The surface that this nanobody covers takes in part of a helix, the neighbouring strands and loops, and the acidic C-terminal end of the target sequence. The target is a response regulator transcription factor from Coriobacteriaceae, possibly a single domain of it. All structures and effects on binding described here come from computation rather than measurement.

The target sequence is: MDAGANDYLTKPFAAKELLARIRAMTRAATAIDATTLSVGNVRLDTASCTLAGPLGEEHLANREFQLMELFMRNAGTRMPTERLMLEVWGEDAPEGANVVWVYIPYLRKKLTALGANVAIRASRNQGYSLEVVEEGE

The starting nanobody is: QVQLVESGGGLVQAGGSLRLSCAASGSLSNLVAQGWYRQAPGKQRELVATIISDGTTRYADSVKGRFTISRDNAKNTVYLQMNSLKPEDTAVYYCRHQLETERGLKAYWGQGTQVTVSS

This is the structural model for those sequences.
Amino acid sequence: MDAGANDYLTKPFAAKELLARIRAMTRAATAIDATTLSVGNVRLDTASCTLAGPLGEEHLANREFQLMELFMRNAGTRMPTERLMLEVWGEDAPEGANVVWVYIPYLRKKLTALGANVAIRASRNQGYSLEVVEEGE
Amino acid sequence: QVQLVESGGGLVQAGGSLRLSCAASGSLSNLVAQGWYRQAPGKQRELVATIISDGTTRYADSVKGRFTISRDNAKNTVYLQMNSLKPEDTAVYYCRHQLETERGLKAYWGQGTQVTVSS
């Protein structure tokens, strides 16, 4: 696995942000069985490939599921498009093609419709991350 | 900057109906979702209905079949039609708009409107 903390962290996080991320991951690990991932108010059942939120559930197709699972396992971490291509499509990825952008809108729509408090954020030239939606006023 | 103003709340007898409105002012570029939340005294704020950019709607199980979210893009207004109201629907109702901005995803909230359902 290429994903280490040092590869994806450019500078130390503020203690407050780091603690918030640790608490979210710890709650997910202690509250859910081994086949279910939880980030924020969203859950992914890896056995049934079902994404759930406050307003219901959605089944995720093969590539949607693999991509969503990767986002949830790496919540808060920016992942370059090349990493997403490699980890989801591997050696079967079409040469020179970026297919991740085709799936991102579908996942975003499903997350939004389910009432998720997390969303997929795009970075220009730098990939995507699953982030908590700021609830400021 | 976006401002949201809810209206249409009030006191109603069980079985009655109310229509809430959420008027938005300011720039609404890249709107991704609009929704209604409610908060009863001593409880956490909960999502009851959402409508996303393509018009898809979803509802919490507790209001499904009784509440309908809709919008009028010409008026920048989102509605919640609440029918067959029950005392447990008593809460402050808030609208929420979610926009994708260059600085990230941002949510905006109204000040809320009180709905009280008497038995």
């Amino acid at each position: 696995m290429d994903a280490g903390a040092n590869d994806y962290l450019t500078k130390p996080f503020a203690a407050k942000e780091l603690l918030a991320r640790i608490r979210a991951m710890t709650r997910a690990a202690t509250a859910i069985d081994a086949t279910t991932l939880s980030v924020g108010n969203v859950r992914l059942d890896t056995a049934s490939c079902t994404l759930a939120g406050p307003l219901g559930e959605e089944h995720l197709a093969n590539r949607e599921f693999q991509l969503m699972e990767l986002f949830m396992r790496n919540a808060g971490t920016r992942m370059p498009t090349e990493r997403l291509m490699l980890e989801v499509w591997g050696e079967d990825a079409p040469e020179g093609a970026n297919v991740v952008w085709v799936y991102i809108p579908y996942l975003r729509k499903k997350l939004t419709a389910l009432g998720a408090n997390v969303a997929i954020r795009a970075s220009r030239n730098q990939g995507y991350s699953l982030e908590v939606v700021e609830e400021g006023e | 900057q976006v401002q949201l103003v809810e209206s249409g709340g009030g006191l109603v007898q069980a079985g009655g109906s109310l229509r809430l409105s959420c008027a938005a002012s300011g720039s609404l570029s890249n709107l991704v979702a609009q929704g209604w939340y409610r908060q009863a005294p001593g409880k956490q704020r909960e999502l009851v209905a959402t409508i996303i950019s393509d018009g898809t709607t979803r509802y919490a199980d507790s209001v499904k079949g009784r509440f309908t979210i809709s919008r009028d893009n010409a008026k920048n207004t989102v509605y919640l039609q609440m029918n067959s109201l029950k005392p447990e629907d008593t809460a402050v109702y808030y609208c929420r708009h979610q926009l994708e901005t260059e600085r990230g995803l941002k949510a905006y909230w109204g000040q809320g409107t009180q709905v009280t359902v008497s038995s």

Residues are numbered sequentially along each chain, without an antibody numbering scheme. In the starting model, binder residues L47, T50, I52 and R58 cover a patch that includes target L55, T112 and A113, while binder D54 and R58 form salt bridges with target K109 and E58, respectively. CDR3 and framework residue W109 lie near the target's C-terminus, around V133 and E135. Each candidate is made from the best design so far.

The first candidate replaces T with V at position 50, in CDR2. Benchmarked against the starting design, it ranks about equally for predicted binding. Valine resembles threonine in size and branching and rests against the same target residues, L55 and A113, so exchanging the hydroxyl for a methyl group appears to matter little. The starting design is retained.

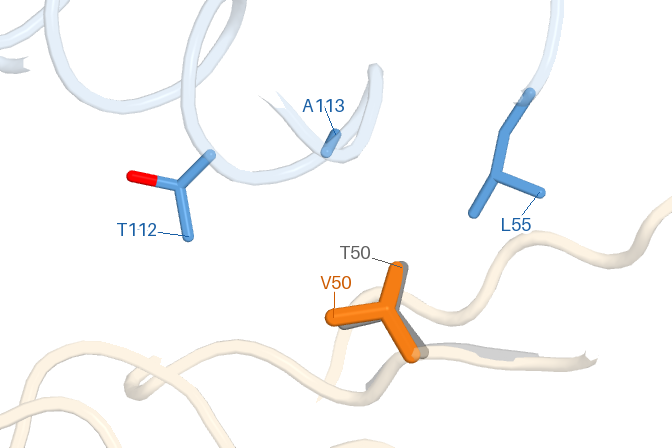
T to V at position 50 beside target L55, T112 and A113, with the old side chain in gray, the new one in orange and target residues in blue. In every panel, a dashed line is a polar contact in that particular model; only those that persist from model to model count as bonds in the text.

The candidate combining A to I at position 33 and A to T at position 107 is predicted to be strongly affinity-lowering. Binder A33, in CDR1, only grazes target T112, as A107, in CDR3, does target V133 to G136. After the replacements, the binder cannot be placed reliably. Larger, branched side chains may lack room, although neither can be blamed individually. Both alanines stay.

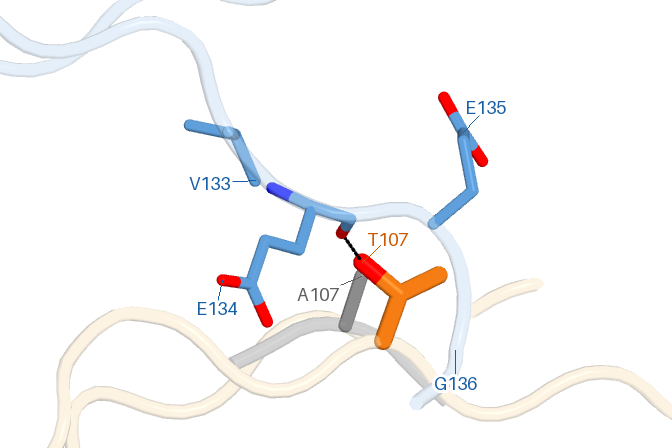
A to T at position 107, with target V133, E134, E135 and G136.

The binder with L to I at position 99 and K to I at position 106, both in CDR3, is predicted to outbind the best design so far. Position 99 makes no lasting target contact with either side chain, whereas I106 lightly brushes target V133 to G136, which the lysine does not steadily reach. So small a change explains little, and credit cannot be divided. Both replacements are carried forward.

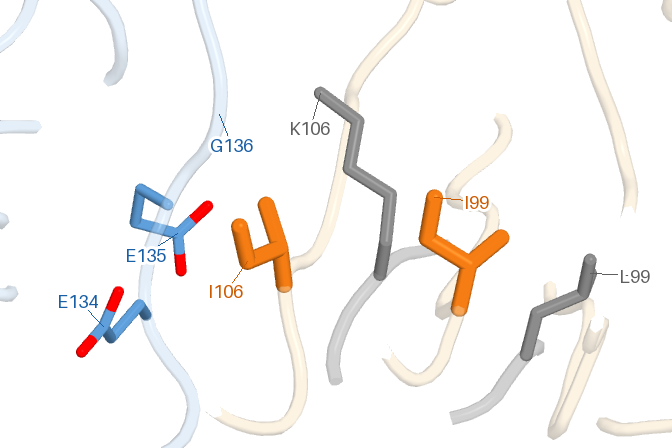
K to I at position 106 and L to I at position 99, with target E134, E135 and G136.

Following R to K at position 58, in CDR2, the binder is expected to bind more weakly. Lysine preserves the salt bridge with target E58 and the packing against L55 and A113, but loses arginine's hydrogen bond to the L55 backbone and its packing against E58. Positive charge alone seems unable to substitute for the broad guanidinium group, and arginine is kept.

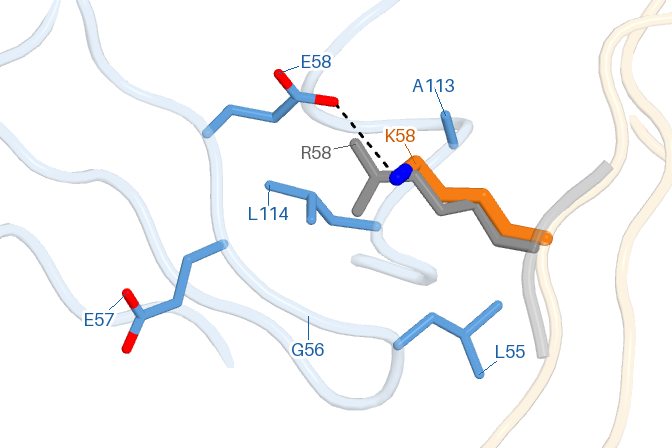
R to K at position 58, with target L55 to E58, A113 and L114.

The next candidate has R to T at position 58 and ranks far below the best design so far for predicted binding. No dependable bound arrangement emerges. Threonine is short and neutral, so it presumably forfeits both the salt bridge with target E58 and the reach to the L55 backbone. It is discarded.

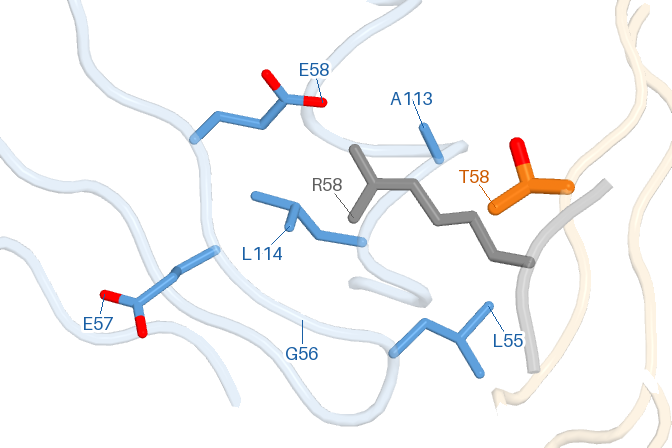
R to T at position 58, near target L55, E58 and A113.

Replacing I with T at position 52, in CDR2, is computed to lower affinity greatly. Isoleucine lies against K109, T112 and A113 of the target helix. Threonine keeps T112 and A113 but loses K109, and a new contact between binder L47 and target P54 does not compensate. This helix face probably needs a larger nonpolar partner, and I52 remains.

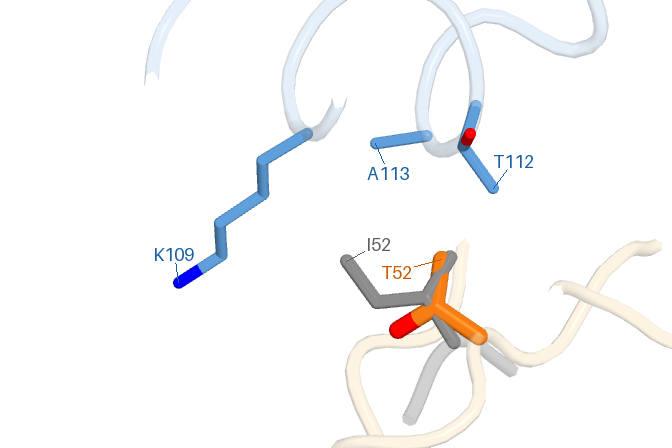
I to T at position 52, with target K109, T112 and A113.

The binder with Y to W at position 59 and E to V at position 102 is predicted to underperform the best design so far. Either aromatic residue at 59, in CDR2, merely skims target L55. Binder E102, in CDR3, loosely touches target R121 and R124, whereas valine has no persistent contact. Removing a negative charge near these arginines may be the cost, but the replacements are not tested separately. Neither is kept.

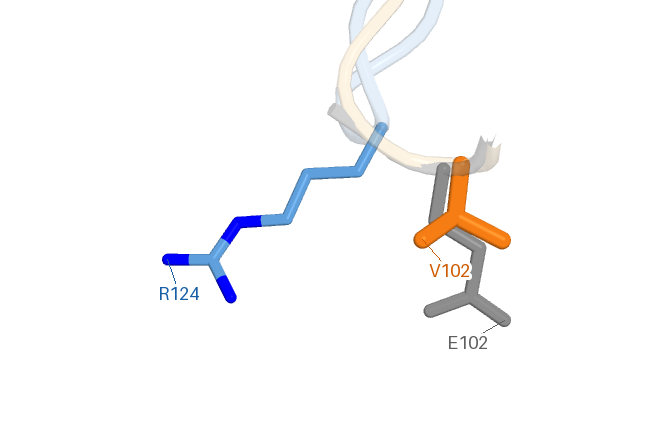
E to V at position 102, with target R124.

Following I to M at position 52, modelled binding is weaker. Methionine still meets target K109, T112 and A113, so the contacts alone do not explain the loss. Its flexible, unbranched chain may fit the helix less snugly than isoleucine, which stays.

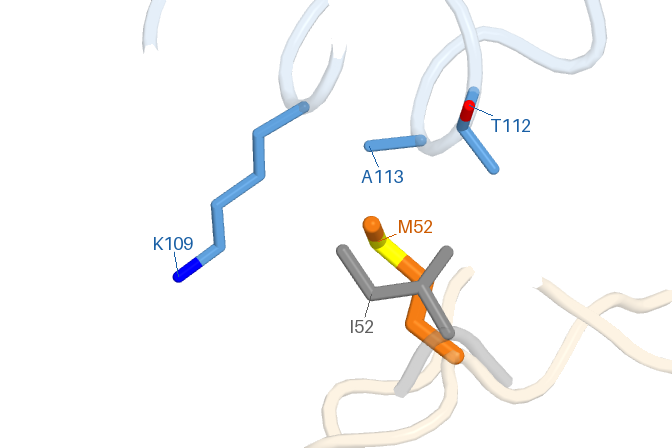
I to M at position 52, with target K109, T112 and A113.

Benchmarked against the best design so far, the candidate with D to I at position 54, in CDR2, ranks far lower for predicted binding. Aspartate forms a salt bridge with target K109, which a hydrocarbon side chain cannot supply, and the candidate has no well-defined position on the target. The replacement is dropped.

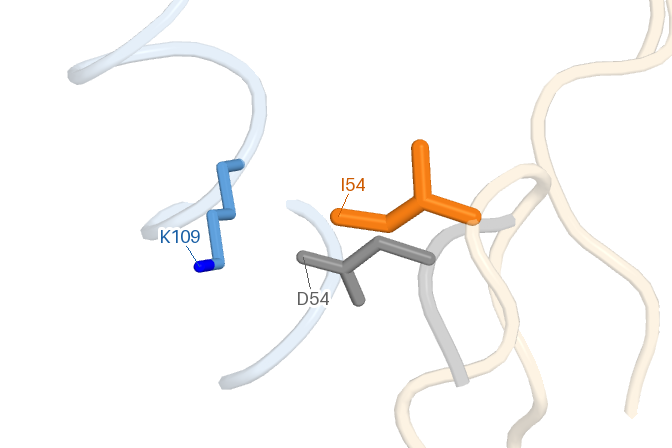
D to I at position 54, with target K109.

The replacement of T with I at position 50 is predicted to be affinity-enhancing. Its partners remain target L55 and A113, both nonpolar. Since valine makes little difference here, the gain plausibly comes from isoleucine's additional carbon filling space against them, rather than from simply removing the hydroxyl. I50 joins the best design so far.

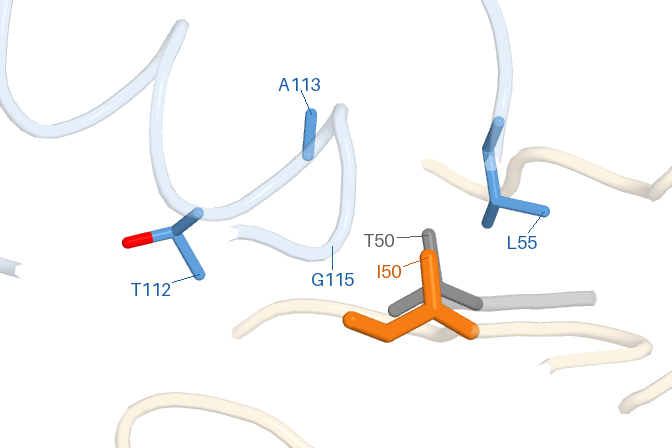
T to I at position 50, with target L55, T112, A113 and G115.

The binder with D to Y at position 54 falls far short of the best design so far in computed binding. The salt bridge with target K109 disappears, and tyrosine finds no stable contact in its place. Together with the isoleucine result, this suggests that the position depends on negative charge. Aspartate is retained.

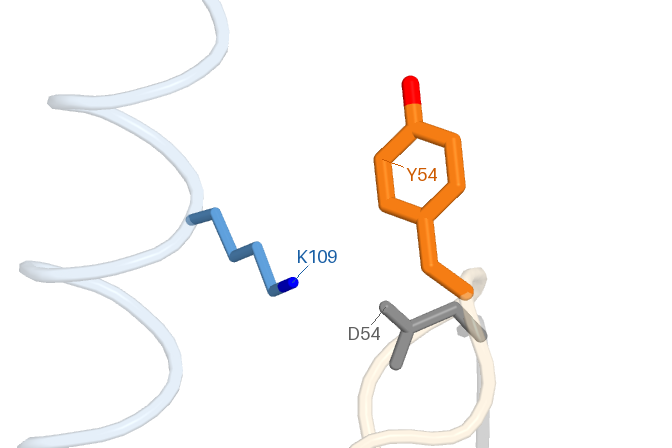
D to Y at position 54, with target K109.

Following R to F at position 58 and Q to F at position 98, the binder is expected to bind much more weakly. Its placement becomes uncertain, so the new contacts are unknown. Phenylalanine cannot reproduce arginine's polar bonds to target E58 and L55, and a ring at 98, in CDR3, may disturb the fit against target V133. Either could contribute, and both are rejected.

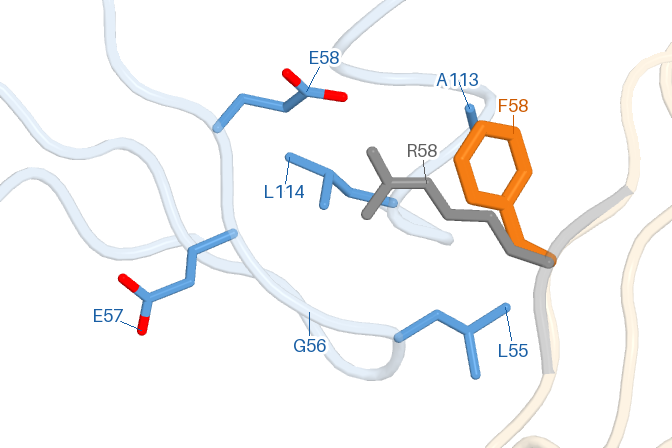
R to F at position 58, superimposed on the earlier design's pose, with target L55 to E58, A113 and L114.

Compared with the best design so far, the candidate with R to W at position 58 ranks far lower for predicted binding. It too yields no reliable complex. Tryptophan is large and can donate a hydrogen bond, but has no charge to offer target E58, which suggests that bulk is insufficient. Arginine again stays.

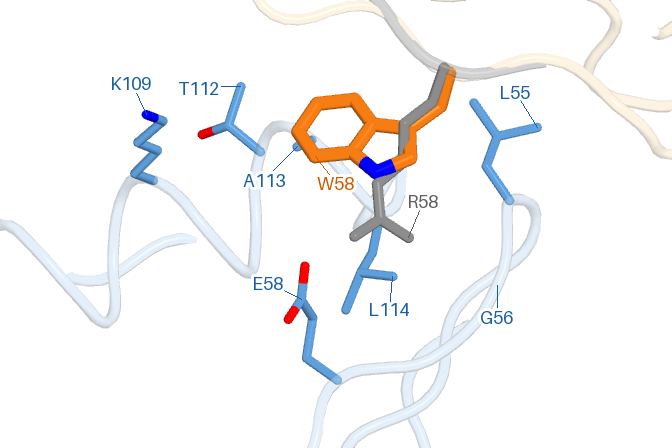
R to W at position 58, superimposed on the earlier design's pose, near target L55, E58, K109 and A113.

The replacement of L with E at position 105, in CDR3, is computed to enhance affinity. Like leucine, glutamate rests against target A119 and V133 and shares a main-chain hydrogen bond with E134. Elsewhere, binder R58 loses its hydrogen bond to the target L55 backbone. These contacts do not account for the gain, although longer-range attraction to basic target residues is conceivable. E105 is carried forward.

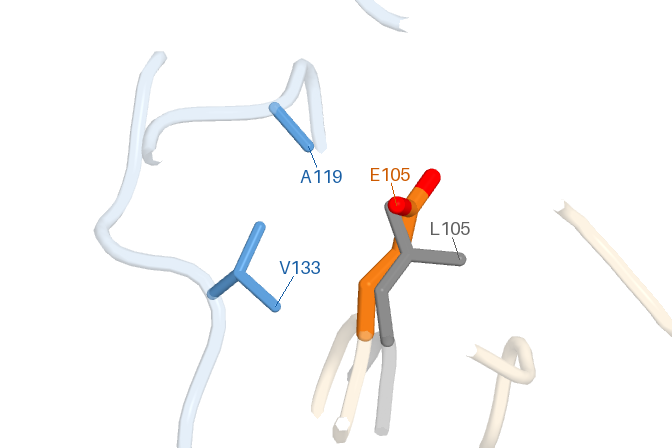
L to E at position 105, with target A119 and V133.

The binder with E to L at position 105 and I to H at position 106 is predicted to underperform the best design so far. Position 105 keeps its contacts, and histidine adds a hydrogen bond to the existing packing against target E134. Binder T56, R58 and R96 also gain interactions with target K109, L55 and E135, respectively, while binder E100 loses its salt bridge with target R108. Undoing the preceding improvement may explain the result, leaving histidine's own effect unclear. E105 and I106 remain.

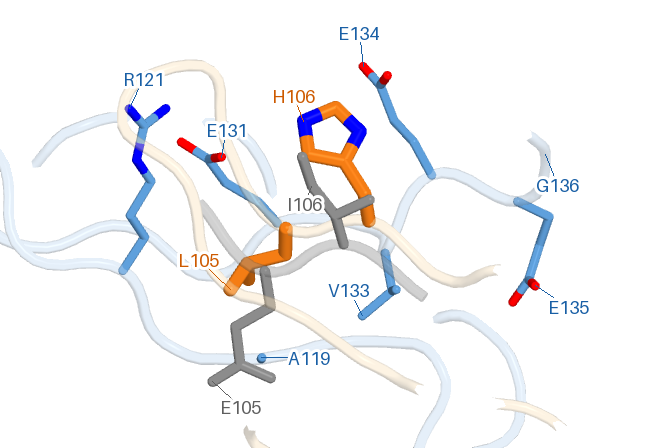
E to L at position 105 and I to H at position 106, near target A119, R121 and V133 to G136.

Following I to L at position 50 and Q to E at position 98, modelled binding is far weaker. The binder no longer settles into a trustworthy position. Leucine branches differently from isoleucine against target L55 and A113, while glutamate brings a negative charge beside target V133 and its acidic neighbours. Either might be responsible, and neither is adopted.

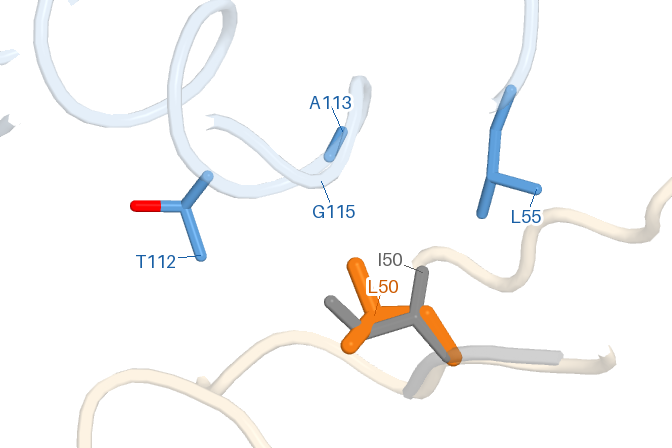
I to L at position 50, superimposed on the earlier design's pose, with target L55, T112, A113 and G115.

Benchmarked against the best design so far, the candidate with G to W at position 104, in CDR3, ranks far lower for predicted binding. Glycine scarcely reaches target R121, whereas tryptophan spreads over A119 to R121, E131 and E134 and hydrogen-bonds to the V132 backbone. Binder L47 and R103 also gain contacts. However, binder V32 loses target T112, and both I50 and I52 lose target A113. The ring appears to gain its local contacts by shifting the binder away from the helix, and glycine is kept.

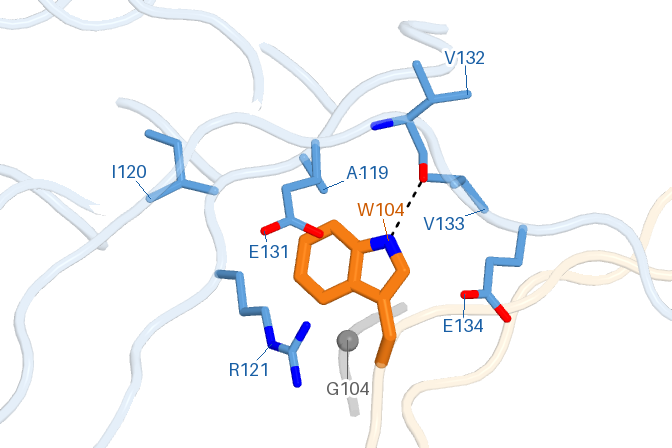
G to W at position 104, with target A119 to R121 and E131 to V133 and E134.

The best design overall carries T to I at position 50, L to I at position 99, L to E at position 105 and K to I at position 106. It ranks far above the start for predicted binding, and its interface is modelled with confidence.

Its sequence is: QVQLVESGGGLVQAGGSLRLSCAASGSLSNLVAQGWYRQAPGKQRELVAIIISDGTTRYADSVKGRFTISRDNAKNTVYLQMNSLKPEDTAVYYCRHQIETERGEIAYWGQGTQVTVSS

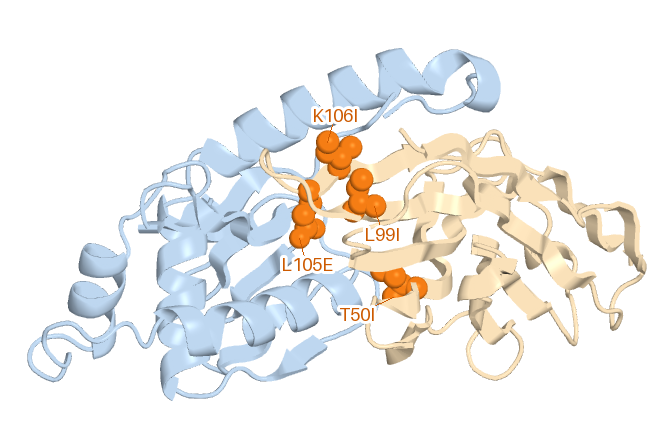
The whole final complex, with the target in pale blue, the binder in pale orange and side chains that differ from the start as orange spheres.

Against this target, the predictions favor a CDR2 with a nonpolar centre flanked by complementary charges. Isoleucines at binder positions 50 and 52 suit target L55 and the helix face of K109, T112 and A113. Aspartate at 54 pairs with target K109, and arginine at 58 pairs with target E58, where even lysine is a poorer substitute.

In CDR3, the predictions favor glutamate at 105 and, as a pair, isoleucines at 99 and 106. In the final model, binder E100 and E102 form salt bridges with target R108 and R124, binder Q98 rests on target V133, and the main chain at 105 and 107 hydrogen-bonds to the target's tail. The changes to avoid are uncharged residues at 54 or 58, a smaller polar or more flexible side chain at 52, and bulk at 104, where added contacts seem to come at the expense of packing on the helix.